User: What surface does the binder cover? The target is a HEAT repeat domain-containing protein from Actinomycetes, possibly just one domain of it.

Target sequence: MTPRKIRGPAERMRGYARVREARCPQTTADRLRELAGDEIVPVRLYTAHNFTAPPDVLLRLASDEEIHVRWAVLLNPAADEATLRSLAEWERATKADRPGWPPAFVRGLAVHHPGAPAALHAELLAERVCGCPRKCDTREVWQRRLARVRAAGWR

Starting binder, a 65-residue minibinder: SIVEDFIEKLKEIVKNSKDAKTAQDKFMKIIAAAYKNGKLNNKEVLELLDKLEEKTDDLYEKEFE

This is the structural model for those sequences.
Amino acid sequence: MTPRKIRGPAERMRGYARVREARCPQTTADRLRELAGDEIVPVRLYTAHNFTAPPDVLLRLASDEEIHVRWAVLLNPAADEATLRSLAEWERATKADRPGWPPAFVRGLAVHHPGAPAALHAELLAERVCGCPRKCDTREVWQRRLARVRAAGWR
Amino acid sequence: SIVEDFIEKLKEIVKNSKDAKTAQDKFMKIIAAAYKNGKLNNKEVLELLDKLEEKTDDLYEKEFE
């Protein structure tokens, strides 16, 4: 466990400036690669949220130590098949999907992710993480999220 | 609905939090606990995470203006 870092006002302001940079759709791919390694969780988190983040950045952040960052990658419609598979593999390895426990969280949300090709979709359905076709937990919500994201243009 | 109840919790957390990171951390813990207890399904979690993103984006934009 890493000791908590004590942050002063000036360091907080510099961190916020990097967060604004991580959120900006015009930030270059090379700069996003740097921000993906930032020591401050909010910087990595908003890099994971950035819809212009290149595939290698999202794949790196899919293995981030902070669960919030990994969830941000999952919610990013730009996440590709490799990234989604990395998130799913991590979840399988932690044995979170036990009988009688809550359903697989990451895989259940990934089933209808726009980056999930038909093969991945079929694999996840075979793992019974969604009740499709009779009950679909997330398809409608993903459709609404994609409409909102497209309307926003840079998220 | 349970989603609306959690959205009200999110609004209070955002209102009472000094920065967006603090609000995110608090709300994520609430969602995770509710999910593990079976109170939220995947659809509800996805909706709440989407709303959290929306609310915290607003907060970050205001912190620098």
């Amino acid at each position: 466990m890493t000791p908590r870092k004590i942050r002063g006002p000036a360091e907080r302001m510099r961190g916020y400036a990097r967060v604004r940079e991580a959120r900006c759709p015009q930030t270059t791919a090379d700069r996003l690669r740097e921000l993906a390694g930032d020591e401050i969780v909010p910087v990595r988190l908003y890099t994971a949220h950035n819809f212009t983040a290149p595939p290698d950045v999202l794949l790196r952040l899919a293995s981030d130590e902070e669960i919030h960052v990994r969830w941000a990658v999952l919610l990013n419609p730009a996440a590709d098949e490799a990234t989604l598979r990395s998130l799913a593999e991590w979840e399988r390895a932690t044995k979170a999907d036990r009988p009688g426990w809550p359903p697989a969280f990451v895989r259940g949300l990934a089933v209808h992710h726009p980056g999930a090709p038909a093969a991945l979709h079929a694999e996840l359905l075979a793992e019974r993480v969604c009740g499709c076709p009779r009950k679909c937990d997330t398809r409608e919500v993903w459709q609404r999220r994609l409409a909102r994201v497209r309307a926003a243009g840079w998220r | 609905s349970i989603v609306e109840d959690f959205i009200e919790k999110l609004k209070e957390i955002v209102k009472n939090s000094k920065d967006a990171k603090t609000a995110q951390d608090k709300f994520m813990k609430i969602i995770a606990a509710a999910y593990k207890n079976g109170k939220l399904n995947n659809k509800e979690v996805l909706e709440l995470l989407d709303k959290l993103e929306e609310k915290t984006d607003d907060l970050y934009e205001k912190e620098f203006e």

Advisor: It covers a mostly helical face. The target's W71, L75, F105 and L109 form a hydrophobic middle, near a loop around P102. R144, R145 and R148 lie toward one end, and Y16, R23 and Y46 toward the other. The binder's second and third helices make the contacts. All structures and binding effects here are computed rather than measured, and may be mistaken.

User: The binder's Y35, in the second helix, rests against the target's P102 and F105. Does Y35K impair predicted binding?

Advisor: No, it improves predicted binding, and becomes the baseline. Lysine keeps P102, while the binder's M28 and I31 gain F105 and its K36 gains P102. A flexible chain may let this helix settle better than a ring does.

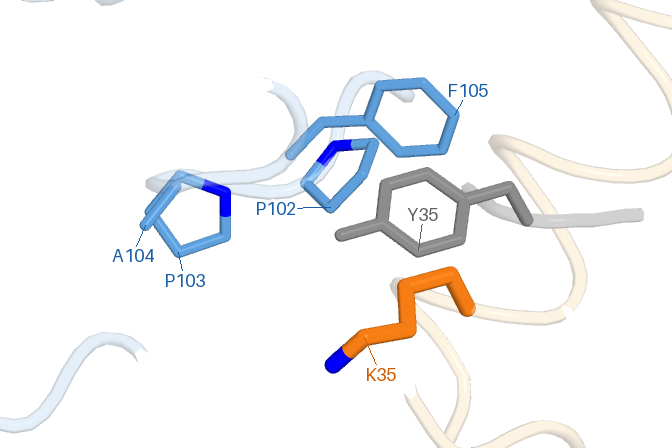
Y35K beside the target's P102 and F105, with the old side chain gray, the new one orange and target residues blue. Each close-up shows one of several predicted models, with close polar atoms joined by dashes; the text follows the consensus of the predictions, so the two can differ.

User: In the third helix, the binder's D57 forms a salt bridge with the target's R23. Would it bind better or worse after D57T?

Advisor: Neither, predicted binding is similar, so the baseline stays. Threonine only grazes R23, which suggests that this bridge contributes little.

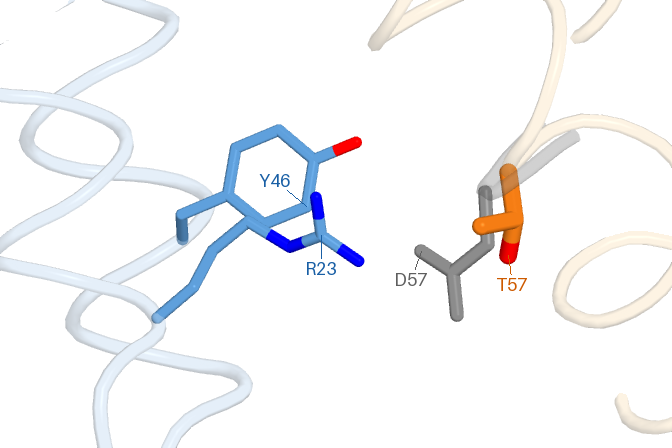
D57T with the target's R23 and Y46.

User: The binder's L46, also in the third helix, nestles against the target's T138, V141 and W142. Would L46M make the binder better?

Advisor: Probably not; the prediction is worse. Methionine keeps V141 and reaches L75 and L109, but leaves T138 and W142. Leucine's branched shape may fill this spot better, so it stays.

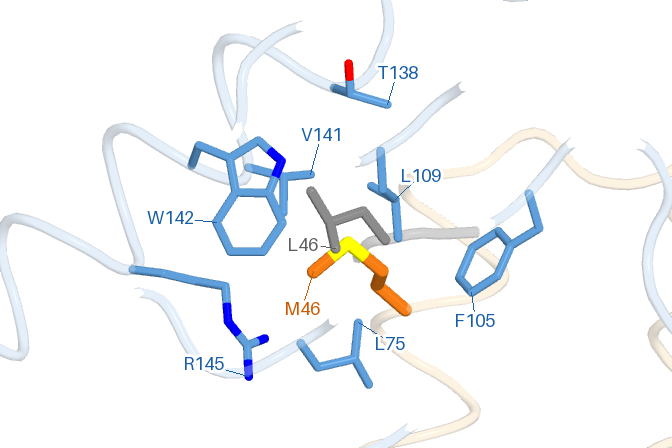
L46M among the target's L75, L109, T138, V141 and W142.

User: With leucine still against those three target residues, how well does the binder bind after L46Y?

Advisor: Less well than before, by the prediction. Tyrosine hydrogen bonds to the target's F105 backbone and touches G108, L109, D137 and T138, but gives up V141 and W142. The ring seems too large for leucine's place, and is not kept.

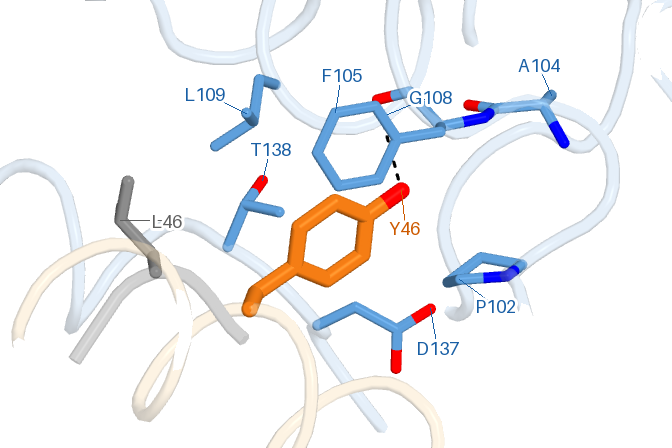
L46Y near the target's F105, G108, L109, D137 and T138.

User: The binder's L49, a turn further along, touches the target's L75. I'm curious whether L49M leaves the target bound more firmly than the baseline does.

Advisor: Yes, more firmly in the model, and the baseline is now Y35K+L49M. Methionine keeps L75 and adds W71, F105 and L109. Its longer, flexible chain probably reaches further across the hydrophobic middle.

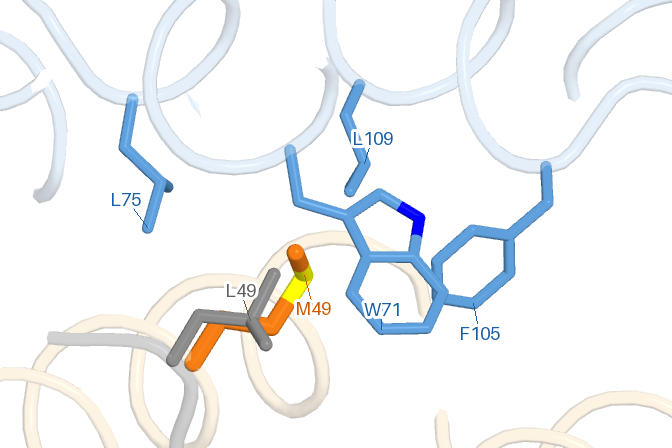
L49M with the target's W71, L75, F105 and L109.

User: The binder's E47 lies against the target's V141 and pairs with R144. Does E47I impair binding?

Advisor: No; predicted binding is left intact, and the baseline stands. Isoleucine keeps V141 and loses the salt bridge, so that charge pair appears dispensable.

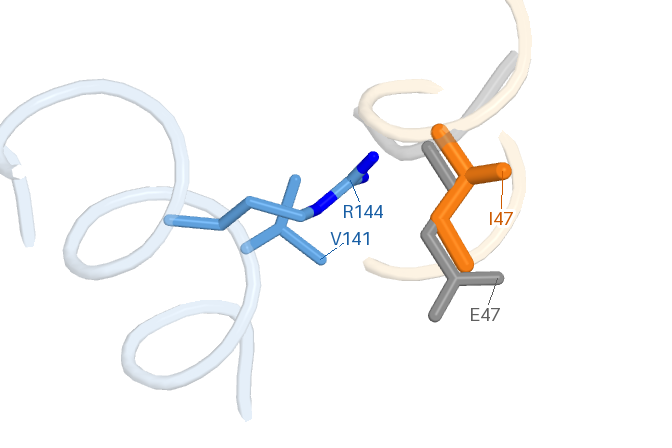
E47I beside the target's V141 and R144.

User: Its neighbor on the same helix, D50, forms salt bridges with the target's R145 and R148. Better or worse after D50E?

Advisor: Better, the prediction says, so this replacement joins the baseline. Glutamate keeps both bridges and adds R144, which the binder's E47 lets go. The extra methylene likely brings all three arginines within reach. The binder's K21 also gains a bridge to the target's E66, which may contribute.

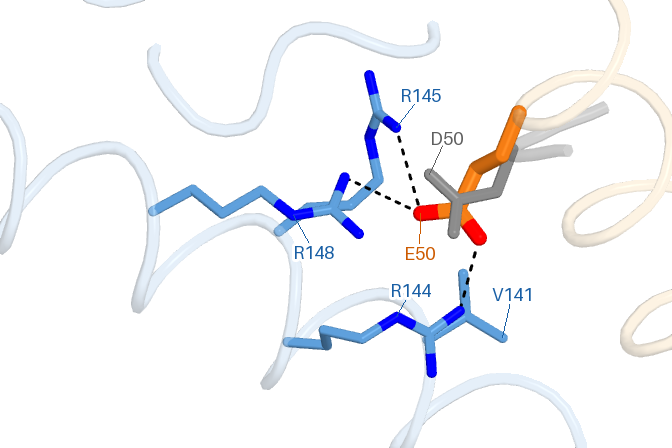
D50E with the target's R144, R145 and R148.

User: The binder's K35 now touches the target's P102. Would K35F make the binder better?

Advisor: Probably not; it is predicted to be worse, and lysine remains. Phenylalanine touches P102 and F105, as tyrosine does, while the binder's K36 loses the target's G100 and W101. Both rings trail lysine, perhaps because they hinder the fit against this loop.

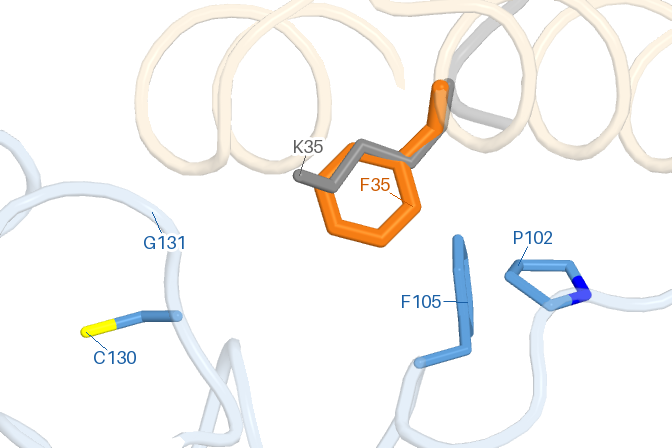
K35F near the target's P102 and F105.

User: Late in the third helix, the binder's E61 just brushes the target's Y16. After E61D, how well does it bind?

Advisor: It is expected to bind about as well as before, so the baseline holds. Aspartate forms a salt bridge with the target's R23, but as at binder position 57, that pairing seems to matter little.

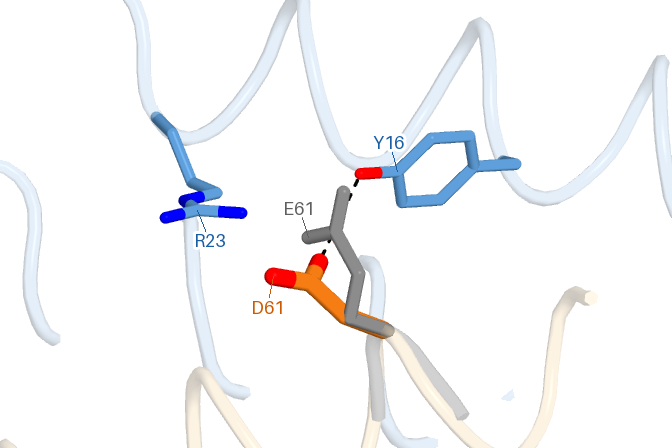
E61D with the target's Y16 and R23.

User: The binder's F64, at the end of that helix, lies on the target's Y16 and V19. Does F64M leave the target bound more firmly?

Advisor: No, just as firmly in the model, and phenylalanine stays. Methionine keeps both contacts and adds R20. A ring is apparently not required here.

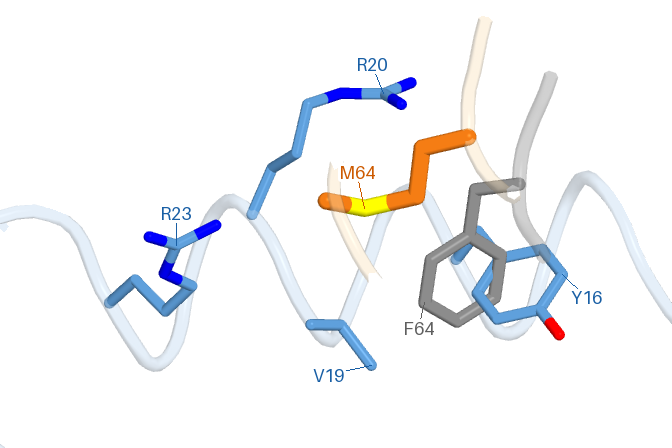
F64M near the target's Y16, V19 and R20, with the old binder laid onto the new pose.

User: From the same phenylalanine on the target's Y16 and V19, does F64L impair binding?

Advisor: No; binding is predicted to hold, with no change of baseline. Leucine covers the same two residues, suggesting that several hydrophobic shapes will serve.

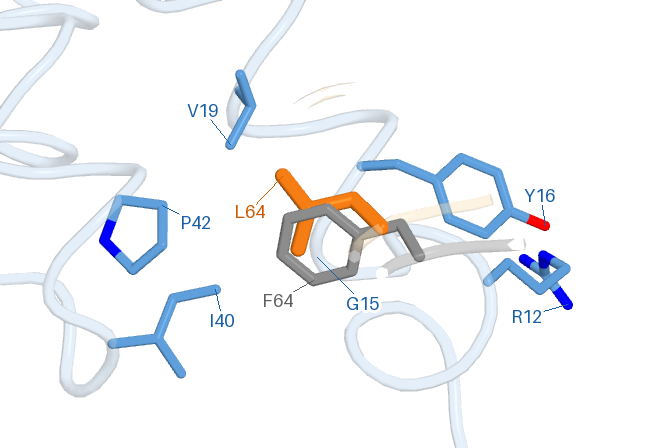
F64L beside the target's Y16 and V19.

User: Early in the third helix, the binder's N42 hydrogen bonds to the target's G108 backbone and touches L109 and C132. Better or worse after N42D?

Advisor: Neither, it should be similar by the prediction, so asparagine remains. Aspartate touches L109 and C136 and loses the hydrogen bond, which apparently counts for little.

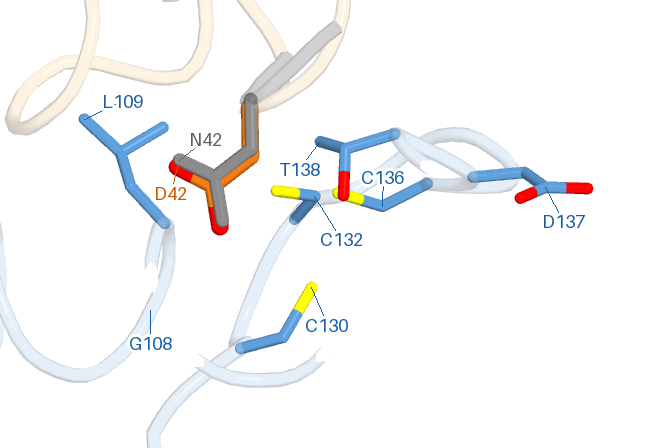
N42D among the target's G108, L109, C132 and C136.

User: The binder's Y60, in the third helix, sits against the target's P42 and Y46. Would Y60D make the binder better?

Advisor: Probably not; it looks worse in the model and is dropped. Aspartate still touches both and hydrogen bonds to the target's Y46, while the binder's D57 loses its own bond to that tyrosine. A small charged group probably covers these rings poorly.

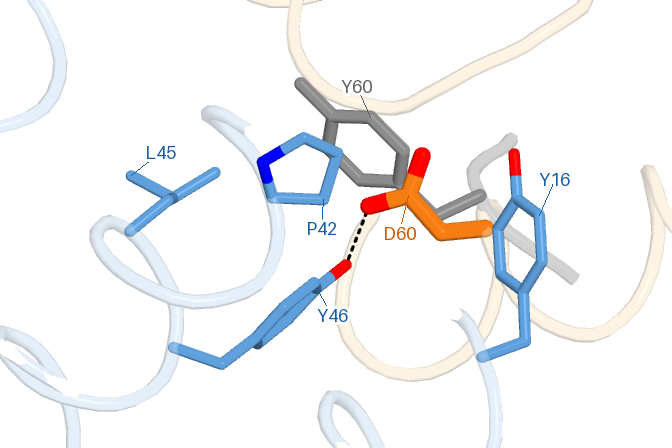
Y60D with the target's P42 and Y46.

User: Back at the binder's F64, on the target's Y16 and V19, how well does it bind after F64D?

Advisor: Less well than the baseline, as modelled, so phenylalanine stays. Aspartate keeps Y16 and forms a salt bridge with R20, but loses V19, and the binder's D57 loses the target's R23. Since methionine and leucine are tolerated, hydrophobic cover seems to be what matters.

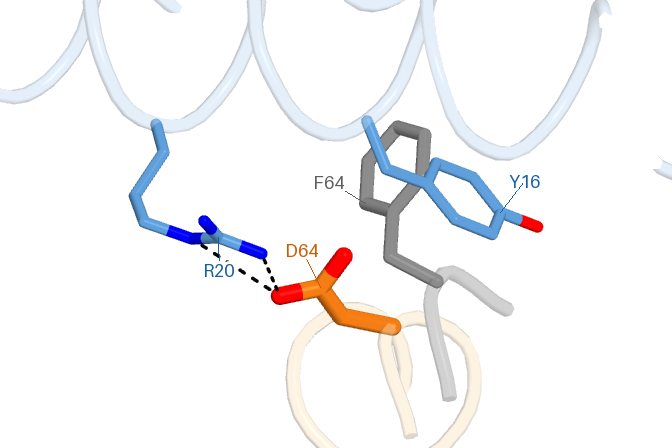
F64D near the target's Y16 and R20, with the old binder laid onto the new pose.

User: The binder's terminal E65 has no steady contact with the target. I'm curious whether E65M gives a firmer hold.

Advisor: No, the predicted hold is just as firm, and the baseline is unchanged. Methionine only skims the target's R12, so this position probably lies too far out to matter.

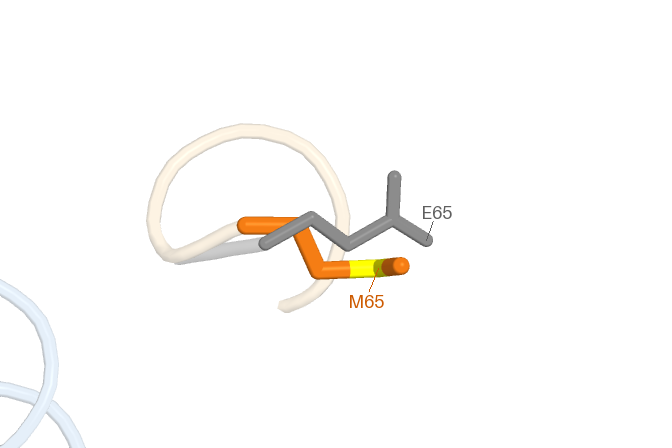
E65M, with no target residue close enough to be drawn.

User: In the second helix, the binder's A33 shares a backbone-to-backbone hydrogen bond with the target's G100. Does A33D impair binding?

Advisor: No; computed binding is about the same, and alanine stays. Aspartate has only a faint contact with G100, suggesting that the hydrogen bond is not essential.

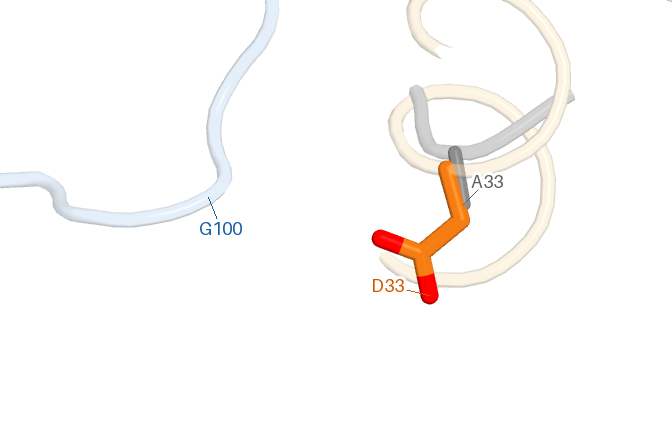
A33D beside the target's G100.

User: In the current baseline, the binder's L46 touches the target's L109, T138, V141 and W142. Better or worse after L46T?

Advisor: Far worse, according to the prediction, so leucine is retained. Threonine keeps only V141, the pose shifts, and the binder's M28 loses the target's W71 and F105. A short, polar side chain probably leaves the site underfilled. With the methionine and tyrosine results, this points to a close match for leucine's size and shape.

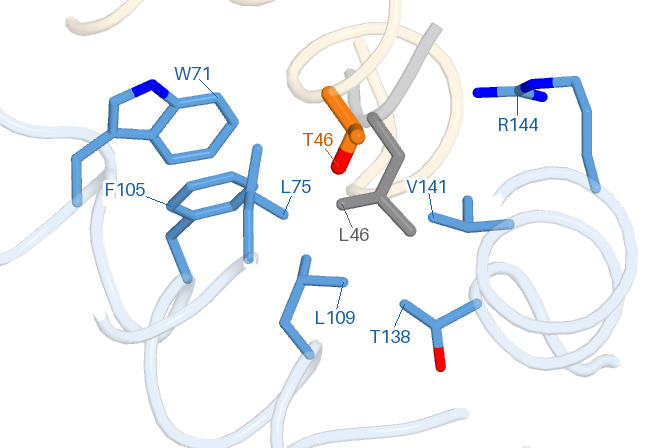
L46T with the target's W71, F105, L109, T138 and V141.

User: The binder's M49 rests on the target's W71, L75 and F105. Would M49W make the binder better?

Advisor: Probably not; it is predicted to be far worse, and methionine stays. Tryptophan keeps all three and adds L74 and L109, so the contacts alone don't explain the drop. The rigid double ring may be too bulky for the space between the two proteins.

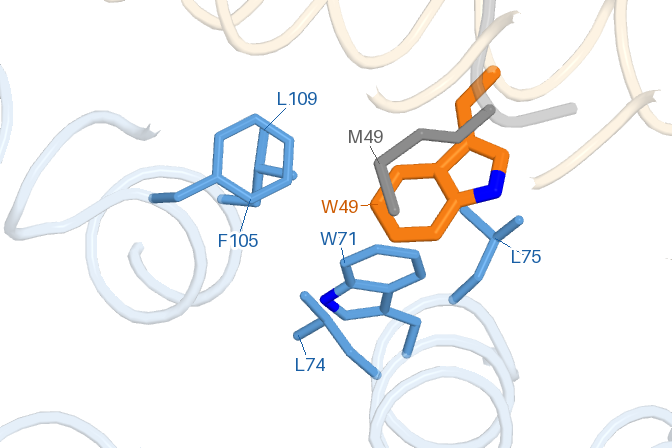
M49W among the target's W71, L74, L75, F105 and L109.

User: Which design comes out best over all the steps?

Advisor: Y35K+L49M+D50E, which is predicted to bind far better than the starting design, with a confidently modelled interface.

Final binder: SIVEDFIEKLKEIVKNSKDAKTAQDKFMKIIAAAKKNGKLNNKEVLELMEKLEEKTDDLYEKEFE

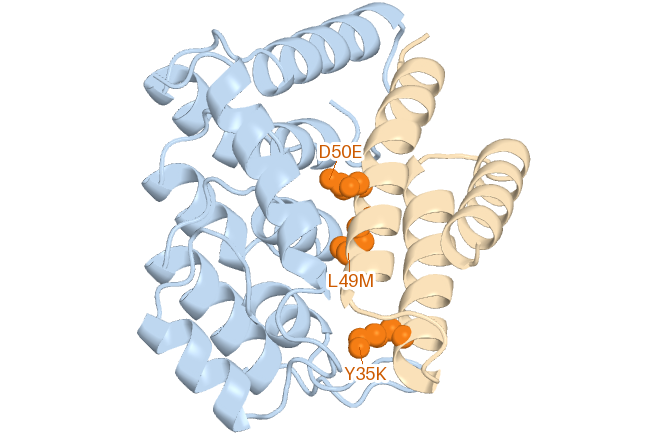
The whole final complex, with the target pale blue, the binder pale orange and side chains that differ from the start as orange spheres.

User: What does this target want from a binder?

Advisor: The predictions favor well-fitted hydrophobic side chains in the middle: leucine at binder position 46, against the target's L109, T138, V141 and W142, and methionine at 49, against its W71, L75 and F105. The binder's M28 and V45 share that surface, though no step replaces them.

Around this center, they favor glutamate at binder position 50, facing the target's R144, R145 and R148, and lysine at 35, beside its P102. Tyrosine does better than aspartate at binder position 60, and phenylalanine, methionine or leucine all suit 64. Binder positions 33, 42, 47, 57, 61 and 65 each tolerate the one replacement tried, without predicted gain.

The predictions argue against tyrosine or phenylalanine at binder position 35, methionine, tyrosine or especially threonine at 46, tryptophan at 49, and aspartate at 60 or 64. Extra contacts or a new polar bond do not appear to make up for a poorer hydrophobic fit.